# Recognition of a helical surface on FliJ by a minibinder

A helical protein surface poses an awkward chemical problem, because its nonpolar side chains lie among polar and charged ones. A partner has to cover the former without stripping the latter of water and leaving them unpaired. The target here was the flagellar protein FliJ from Sphaerotilaceae, whose helices mix leucines and aromatic rings with glutamines and arginines.

Target sequence: MPKALVTLLEHAERQRDQALALQRRADEALSTAVQQQTQLTAYRQDHQNRWSAAFSQSVAVPLLHCHHAFSGRLHDAVDLQAGQVDRARQTLVKRQTDTLEAERRVAAISKLMKRRSDAISLHQDRQEQRQSDERSARAAWARNNEPGRQGW

Starting sequence of the 92-residue minibinder: MVEFLKDLVRKITQLIELAAGSPDPINGLTVSLIFAEALLDSLKTLKSVAEDEGDQDAADQIQDLMDEMEGAIADLKKSLPEEKAKKAAANS

The predicted pose of the binder on its target:
Amino acid sequence: MPKALVTLLEHAERQRDQALALQRRADEALSTAVQQQTQLTAYRQDHQNRWSAAFSQSVAVPLLHCHHAFSGRLHDAVDLQAGQVDRARQTLVKRQTDTLEAERRVAAISKLMKRRSDAISLHQDRQEQRQSDERSARAAWARNNEPGRQGW
Amino acid sequence: MVEFLKDLVRKITQLIELAAGSPDPINGLTVSLIFAEALLDSLKTLKSVAEDEGDQDAADQIQDLMDEMEGAIADLKKSLPEEKAKKAAANS
């Protein structure tokens, strides 16, 4: 088996392992981003319900300013998190594609190595068969060509 | 009101912990910092309202929440550059 082919397989296997590690990290990042989005969304809902109930009967101008400012920043945080989820999802898709490509490269090299190994074995089997046929032919010739031992 | 504000501080702390446990914490910590700064601004205003109404017990409790949030913000402002530097080094 050529050393260059073994080296190529080892390189492809390292690339596949790297791609798998990056994919796992992207999957974890997406899971975390979605969990944070769920918390922020539920939190915005709870905040809106509580503020509506608390301020339906009494209005102080500083409290209205505080509510407006906080609601705006909460809206901005929710929007930022939605963008983060989208980016994490896109990264995961890219890592999944990279992993498939890396797996295909390993499979292609492995198939080539198996074809070479099978060809070597077939050559050896054919050579052993010829040598065995030659020994049997020589033995048969020797038995048939011994003078006077067999009668004839 | 104060109980509502305590709940907000607790939820921001939970968001920070979730982000810090992630293998890529930068975006989650950034979102947590934005939210924490927004809550701190609101706490300052609400403390002032409580003082103007003569409710010093509420004002004192809000001050405790402000202290917690200031600590969390300081920790986030320290952690984010460190995480960004780690990511930049890993990518080089």
């Amino acid at each position: 088996m050529p050393k260059a082919l073994v080296t190529l397989l080892e390189h492809a296997e390292r690339q596949r392992d790297q791609a798998l590690a990056l994919q796992r990290r992207a999957d974890e990042a997406l899971s975390t981003a979605v969990q944070q989005q769920t918390q922020l969304t539920a939190y915005r809902q709870d905040h809106q319900n509580r503020w509506s109930a608390a301020f339906s009967q009494s209005v102080a101008v500083p409290l209205l300013h505080c509510h407006h400012a906080f609601s705006g920043r909460l809206h901005d945080a929710v929007d930022l998190q939605a963008g983060q989820v989208d980016r994490a999802r896109q990264t995961l898709v890219k890592r999944q594609t990279d992993t498939l490509e890396a797996e295909r490269r390993v499979a292609a090299i492995s198939k080539l190595m198996k074809r070479r190994s099978d060809a070597i074995s077939l050559h050896q089997d054919r050579q052993e068969q010829r040598q065995s046929d030659e020994r049997s032919a020589r033995a048969a010739w020797a038995r048939n060509n011994e003078p006077g031992r067999q009668g004839w | 009101m104060v109980e509502f504000l305590k709940d907000l501080v607790r939820k921001i702390t939970q968001l920070i912990e979730l982000a810090a446990g992630s293998p890529d914490p930068i975006n989650g910590l950034t979102v947590s910092l934005i939210f924490a700064e927004a809550l701190l601004d609101s706490l300052k205003t609400l403390k002032s309202v409580a003082e103007d109404e003569g409710d010093q017990d509420a004002a004192d409790q809000i001050q405790d929440l402000m202290d917690e949030m200031e600590g969390a913000i300081a920790d986030l402002k320290k952690s984010l550059p460190e995480e960004k530097a780690k990511k930049a080094a890993a990518n080089s």

All structures and binding changes described here were predicted by computation, not observed in experiments. Each mutant was made from the best design up to that point, called the parent, and compared with it.

## The first helix and the target's Leu40 and Tyr43

Per the model, Ala19→Leu in the binder's first helix probably raised affinity for the target by a large margin. The starting design could not be placed on FliJ with confidence, whereas the mutant took up a defined position with Leu19 against the target's Leu40. Leucine reaches farther than alanine and buries more nonpolar surface, which plausibly helped to seat the helix. This mutant became the parent.

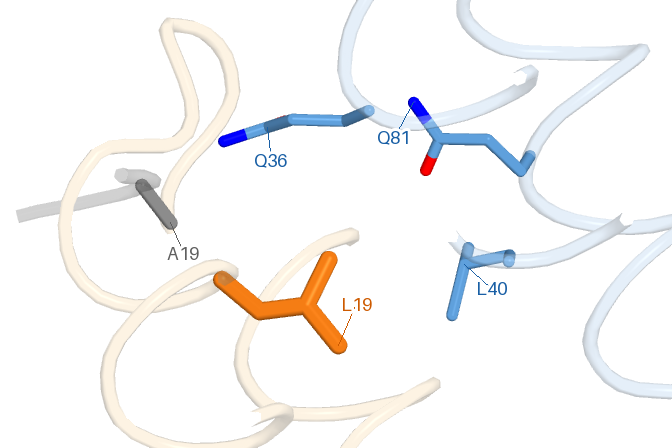
Ala19→Leu is shown with the old side chain in gray, the new one in orange, and the target's Gln36, Leu40 and Gln81 in blue. Here and below, any dashes link polar atoms that lie close in one sampled model; the description keeps to bonds found in a majority of the models.

For Phe4→Arg and Lys11→Asn, both in the first helix, the predicted consequence was much poorer binding. In the parent, Phe4 had rested on the target's Arg50, while Lys11 had lain against the target's Tyr43 and formed a salt bridge with its Asp46, despite the like charge of Arg50 nearby. The mutant had no reliable binding geometry. Placing one arginine beside another and removing a salt bridge could each have contributed, and the pair was discarded.

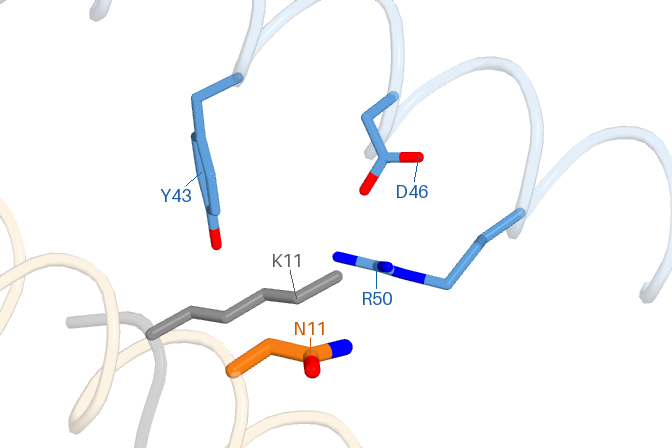
Lys11→Asn is shown with the target's Tyr43, Asp46 and Arg50.

When Leu15→Phe was introduced into the parent's first helix, modelled binding was greatly weakened. The phenylalanine touched the same target residues as the leucine, Leu40 and Tyr43, but the binder's Leu19, one turn along, lost its contact with Leu40. The broad, rigid ring may have held the neighbouring turn away from the surface. Leu15 was retained.

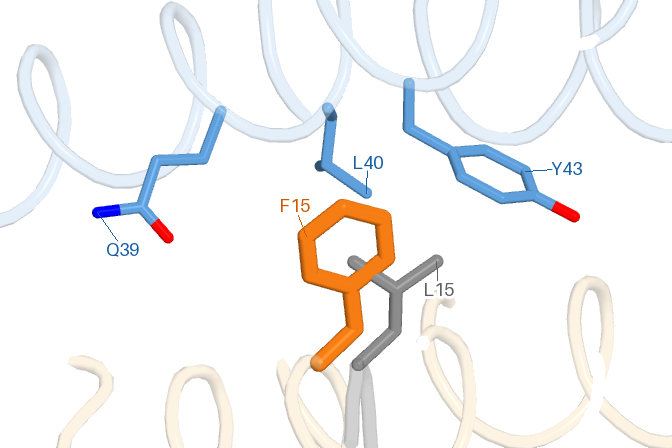
Leu15→Phe is shown beside the target's Gln39, Leu40 and Tyr43.

## The second helix and the connecting loop

Thr45→Met, in the binder's second helix, deserved attention because it impaired predicted binding. Both side chains lay against the target's Pro62 and Cys66, so the contacts did not explain the loss. The parent kept its threonine.

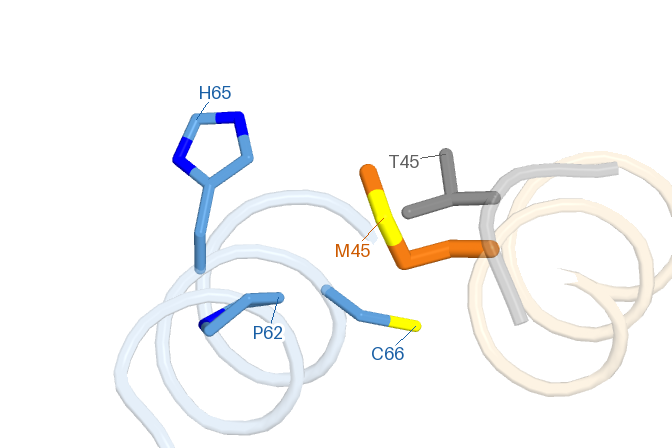
Thr45→Met is shown with the target's Pro62, His65 and Cys66.

According to the model, the combination of Leu18→Gln, Ser22→Leu and Ala38→Gln probably lowered affinity sharply. In the first helix, Leu18 had packed against the target's Gln36 and Gln39, with a backbone hydrogen bond to Gln36; glutamine only grazed Gln39. In the loop, Ser22 had hydrogen-bonded to the target's Gln84, whereas leucine, which lacks a hydroxyl, lay on the target's Gln35 and Gln36. In the second helix, Ala38 had touched the target's Phe70 and Arg73, and glutamine kept only Phe70.

The whole binder also shifted, parting its Ile12 from the target's Tyr43 and its Leu15 and Leu19 from the target's Leu40. That loss of nonpolar packing was a likely cost, though it could not be traced to any one replacement. None was carried forward.

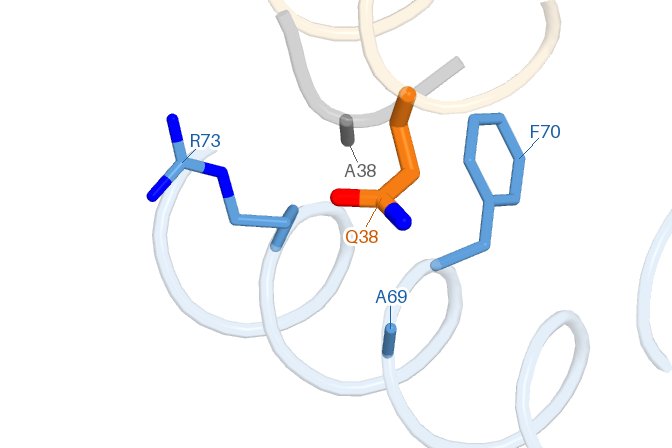
Ala38→Gln is shown with the target's Ala69, Phe70 and Arg73.

## The aromatic face from Tyr43 to Phe70

The next mutant combined Leu8→Glu, Phe35→Trp and Leu46→Ile, and the computed result was improved binding. In the first helix, Leu8 had only brushed the target's Tyr43 and His47. Glutamate hydrogen-bonded to both and formed a salt bridge with the target's Arg50. In the second helix, Trp35 kept phenylalanine's target partners, Leu40, Tyr43, Leu74 and Ala77, and Ile46 stayed on the target's Leu63.

The binder's Leu15 and Val31 both lost contact with the target's Leu40. A carboxylate set among hydrogen-bond donors and a positive charge was the most evident compensation, although its effect was not isolated. All three replacements passed into the new parent.

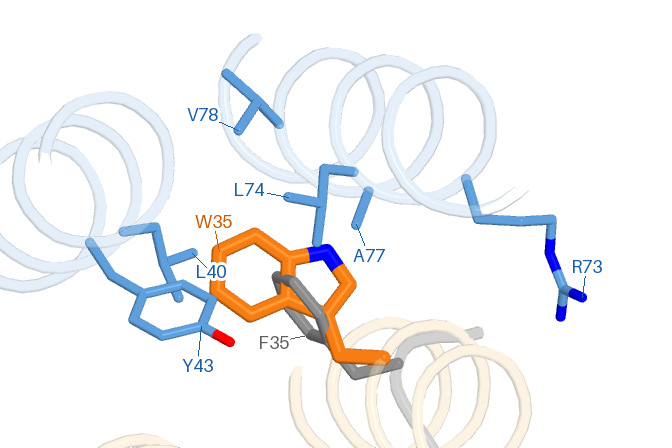
Phe35→Trp is shown among the target's Leu40, Tyr43, Arg73, Leu74, Ala77 and Val78.

With Ala38→Trp placed in this parent, predicted binding was weakened. The indole kept alanine's contacts with the target's Phe70 and Arg73 and also reached its Trp51. Elsewhere, the binder's Glu8 met Trp51, and its Leu15 and Val31 returned to the target's Leu40. However, Glu8 lost its hydrogen bond to the target's Tyr43, and Leu19 left the target's Gln36. The added bulk seemed to have gained packing at the expense of better-matched interactions, and Ala38 stayed.

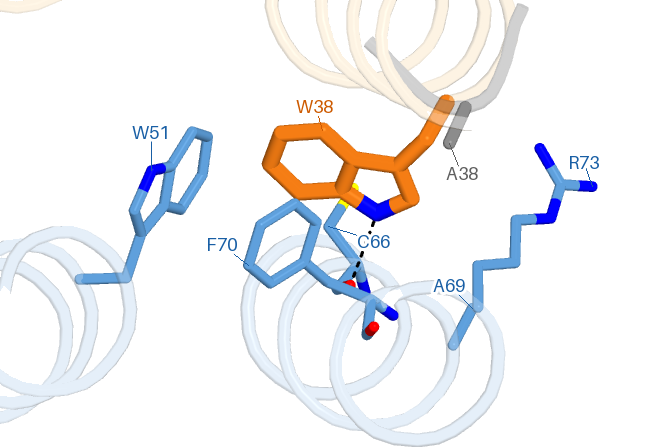
Ala38→Trp is shown with the target's Trp51, Cys66, Ala69, Phe70 and Arg73.

## The binder's turn beside the target's Gln36

The set Ile12→Val, Leu19→Val and Pro23→Ile was of interest because it severely impaired modelled binding. In the first helix, Ile12 had packed against the target's Tyr43, but valine found no steady partner. Leu19 had covered the target's Gln36 and Leu40, but valine scarcely reached Gln36. In the loop, Pro23 had rested on the target's Ala29 and Thr32, whereas isoleucine only skimmed its Glu28.

Although the binder's Val31 gained contact with the target's Leu40, its Leu18 lost both packing and hydrogen bond to Gln36, and its Ser22 lost the bond to the target's Gln84. Shorter side chains and a less constrained loop may together have loosened this end of the interface. The parent was unchanged.

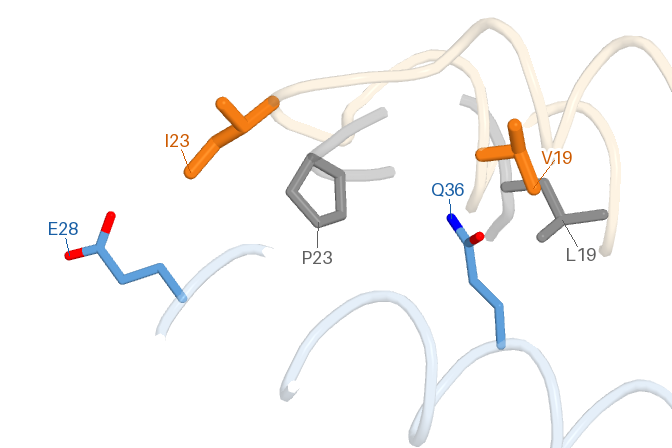
Pro23→Ile and Leu19→Val are shown near the target's Glu28 and Gln36, with the old binder laid onto the new pose.

By the model's estimate, Gly21→Gln probably did not alter affinity. At this position, the end of the first helix, both residues made only glancing contact with the target's Thr32 and Gln36, suggesting that the added side chain had little to engage. Contacts gained elsewhere, by the binder's Ile12 with the target's Phe70 and by its Val31 with Leu40, brought no clear benefit. The replacement was not adopted.

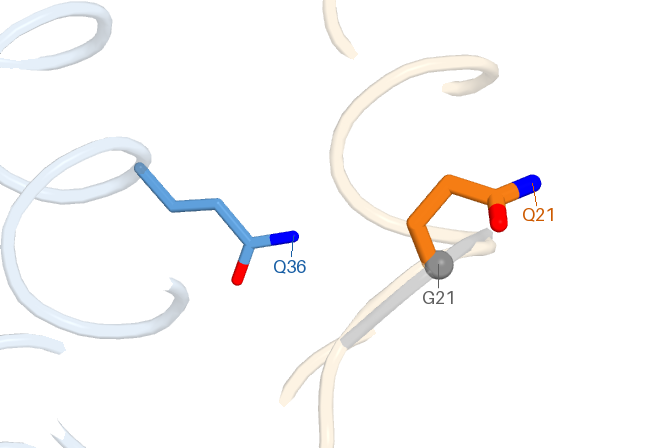
Gly21→Gln is shown beside the target's Gln36.

## The second helix over the target's Phe70 and Arg73

In the case of Ala38→Gly, binding was predicted to hold. Without the methyl group, contact with the target's Phe70 and Arg73 became marginal, while the binder's Val31 gained the target's Leu40. Alanine's packing was apparently either worth little or easily offset. The parent remained as it was.

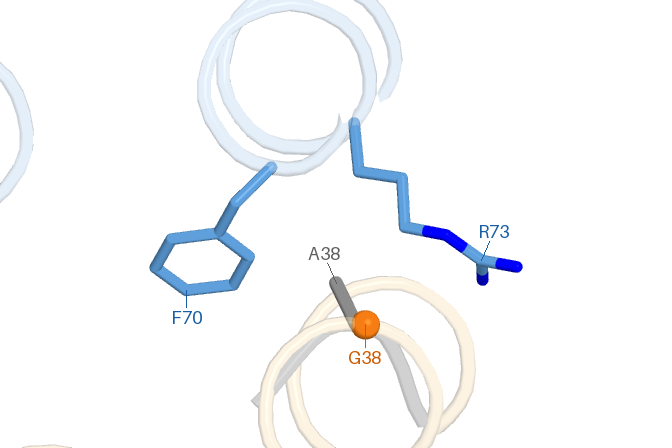
Ala38→Gly is shown with the target's Phe70 and Arg73.

When Gly21→Gln and Ala38→Thr were introduced together, computed binding was weakened. Gln21 again hardly met the target's Thr32 and Gln36, Thr38 kept alanine's contacts with the target's Phe70 and Arg73, and the binder's Val31 again reached Leu40. Since Gly21→Gln alone had been neutral, suspicion fell on the threonine or on the combination. Branching at the β-carbon makes threonine a poorer helix former than alanine, but the contacts themselves offered no explanation. Neither replacement was kept.

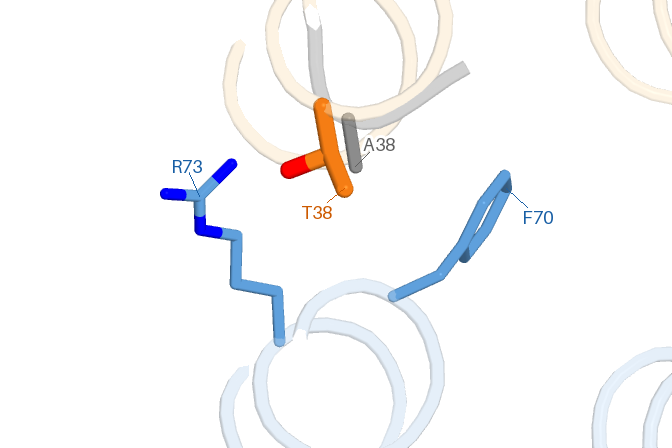
Ala38→Thr is shown with the target's Phe70 and Arg73.

Ser42→Trp, a turn farther along the second helix, was instructive because it did not move predicted binding. Serine had lain just within reach of the target's Cys66 and Phe70. Tryptophan packed against both, and against the target's His47, Trp51 and His67. The binder's Phe4, Glu8 and Ile12 also gained packing with the target's His47, Tyr43 and Phe70, respectively. Why this broader contact earned nothing was unclear, and Ser42 was retained.

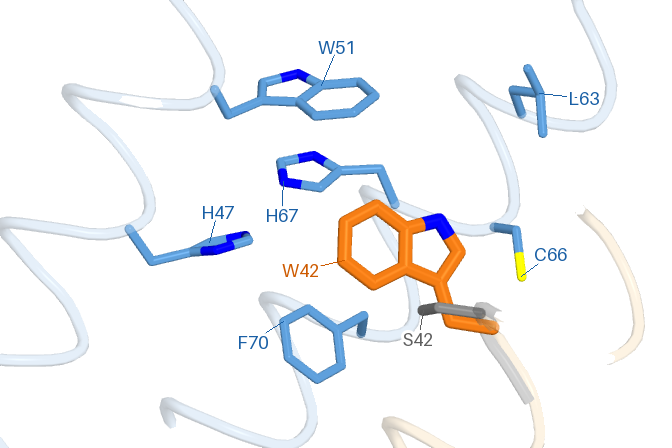
Ser42→Trp is shown among the target's His47, Trp51, Leu63, Cys66, His67 and Phe70.

The model indicated that Glu8→Tyr, Ile34→Trp and Asp41→Tyr together probably reduced affinity greatly. In the parent, Glu8 had bonded to the target's Tyr43, His47 and Arg50. On the second helix, Ile34 had lain against the target's Arg73 and Ala77, with Asp41 at the fringe of Arg73. No dependable arrangement of the mutant complex emerged. Removing two carboxylates near target arginines while adding three large rings could have spoiled both charge and shape complementarity. The mutant was set aside.

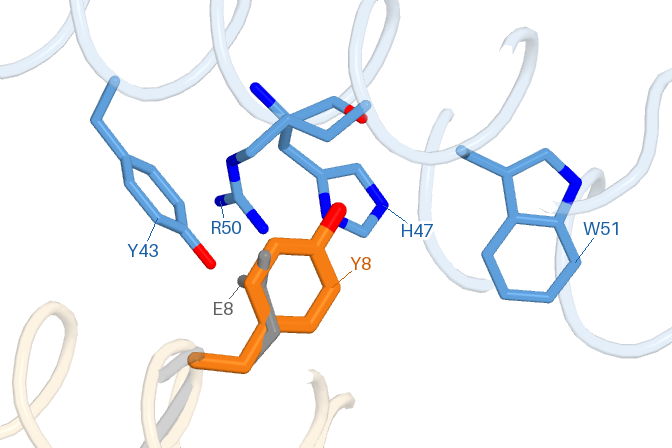
Glu8→Tyr is shown with the target's Tyr43, His47, Arg50 and Trp51, the mutant being laid onto the parent's pose.

## Both helices around the target's Leu40

For Leu19→His in the first helix and Val31→Met in the second, the expected consequence was far weaker binding. Histidine kept leucine's contact with the target's Gln36 but not with its Leu40. Methionine kept valine's contact with the target's Leu80 and extended to Gln81. The binder's Glu8 gained packing on the target's Tyr43 as its Trp35 lost it, and its Ser22 and Asn27 both lost hydrogen bonds to the target's Gln84. Either replacement might have disturbed the polar contacts around the loop, and both were dropped.

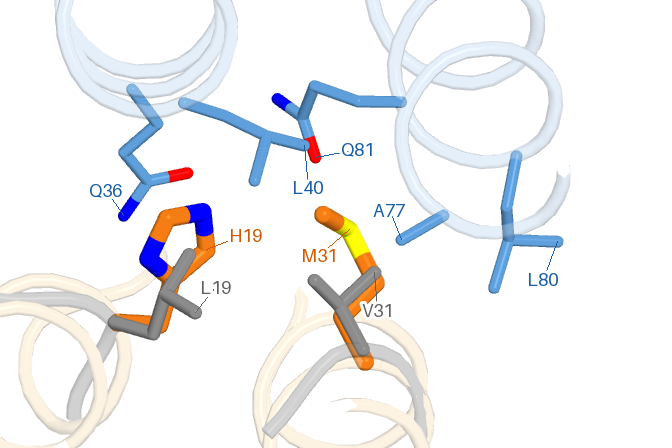
Val31→Met and Leu19→His are shown with the target's Gln36, Leu40, Ala77, Leu80 and Gln81.

When Trp35→Leu and Ile46→His were made in the parent's second helix, predicted binding was improved. Tryptophan had spanned the target's Leu40, Tyr43, Leu74 and Ala77, whereas leucine touched only Leu40 and Ala77. His46 lay on the target's Leu63, as isoleucine had.

In the first helix, Glu8 gained packing on the target's Tyr43 and Leu15 regained Leu40, although Leu19 lost that same partner. A smaller residue at binder position 35 may have let the two helices share the surface more comfortably, but a contribution from His46 could not be excluded. This mutant became the parent.

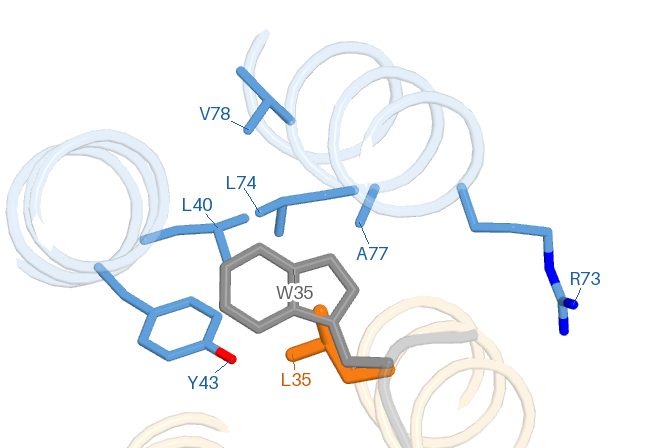
Trp35→Leu is shown among the target's Leu40, Tyr43, Arg73, Leu74, Ala77 and Val78.

## The first helix from the target's Phe55 to Gln39

The pairing of Phe4→Met with Ala38→Thr merited a look because it left modelled binding about where it was. Met4 kept phenylalanine's contacts with the target's Arg50 and Trp51 and exchanged Phe55 for Ala54. Thr38, like alanine, lay on the target's Phe70 and Arg73.

The target's Trp51 gained packing from the binder's Met1 and Leu5 and a hydrogen bond from its Glu8. In return, Glu8 lost its bond to the target's His47, and the binder's Lys11 and Leu35 lost packing on the target's Arg50 and Ala77, respectively. These changes may have cancelled, so that any cost of Thr38 was absent or masked in this setting. The parent was kept.

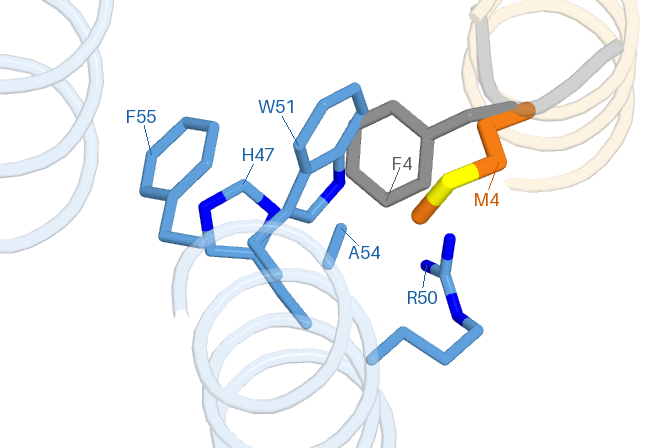
Phe4→Met is shown with the target's His47, Arg50, Trp51, Ala54 and Phe55.

Per the model, Leu15→Lys probably made no real difference to affinity. Lysine lay against the target's Gln39, Leu40 and Tyr43 just as leucine had, while contact with Leu40 passed from the binder's Leu35 to its Leu19. Lysine's flexible methylene chain could presumably stand in for leucine in a way that phenylalanine's rigid ring, tried in an earlier parent, could not. The replacement was not carried forward.

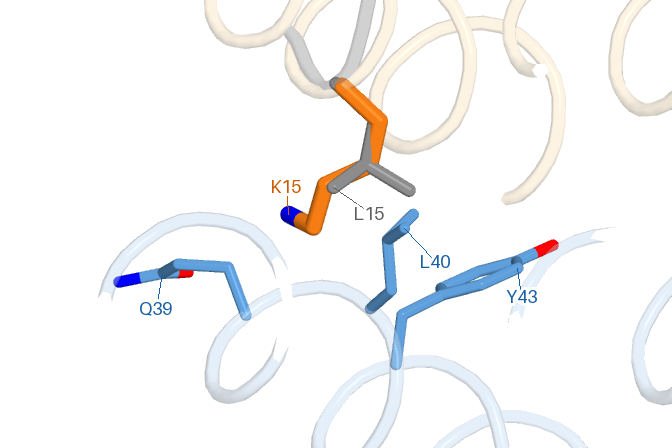
Leu15→Lys is shown beside the target's Gln39, Leu40 and Tyr43.

## The interface as a whole

The best design was the mutant that introduced Trp35→Leu and Ile46→His. It differed from the start by Leu8→Glu, Ala19→Leu, Phe35→Leu and Leu46→His, had a confidently modelled interface, and was predicted to bind far better.

Its sequence was: MVEFLKDEVRKITQLIELLAGSPDPINGLTVSLILAEALLDSLKTHKSVAEDEGDQDAADQIQDLMDEMEGAIADLKKSLPEEKAKKAAANS

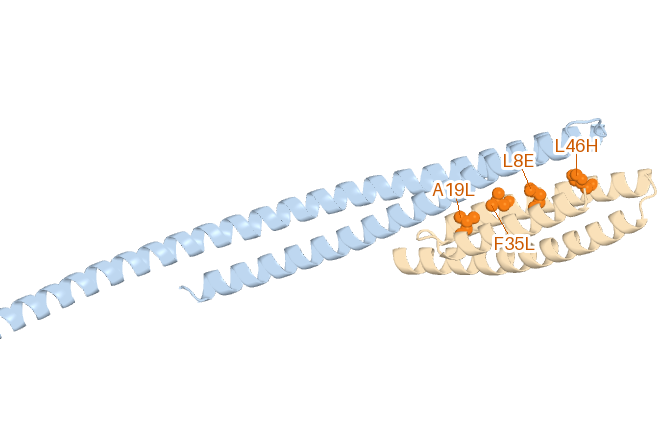
The whole complex is shown with the target in pale blue, the binder in pale orange, and the side chains that differ from the start as orange spheres.

The predictions favored an aliphatic centre, with the binder's Ile12, Leu15, Leu18, Leu19 and Leu35 covering the target around Gln36, Gln39, Leu40 and Tyr43. Leucine at position 19 was the only gain demonstrated by a single replacement. Position 15 accepted leucine or lysine but not phenylalanine.

Around that centre, they favored polar groups matched to their neighbours. The binder's Glu8 met the target's Tyr43, His47 and Arg50, and its Lys11, Asp24 and Asp41 paired with the target's Asp46, Arg87 and Arg73, respectively. Its Ser22 and Asn27 hydrogen-bonded to the target's Gln84, while Phe4 and Pro23 supplied packing at opposite ends of the first helix. Support for these assignments came from modelled contacts and combined replacements, so their individual weights remained uncertain.

Along the binder's second helix, the predictions favored alanine or glycine at position 38 and threonine over methionine at position 45. They went against mutants that shortened the aliphatic side chains at positions 12 and 19, removed charge partners or broke the hydrogen bonds to the target's Gln84. They also gave no reward for bulk alone: tryptophan touched more of FliJ at both positions 38 and 42, yet was predicted to weaken binding at the first and add nothing at the second.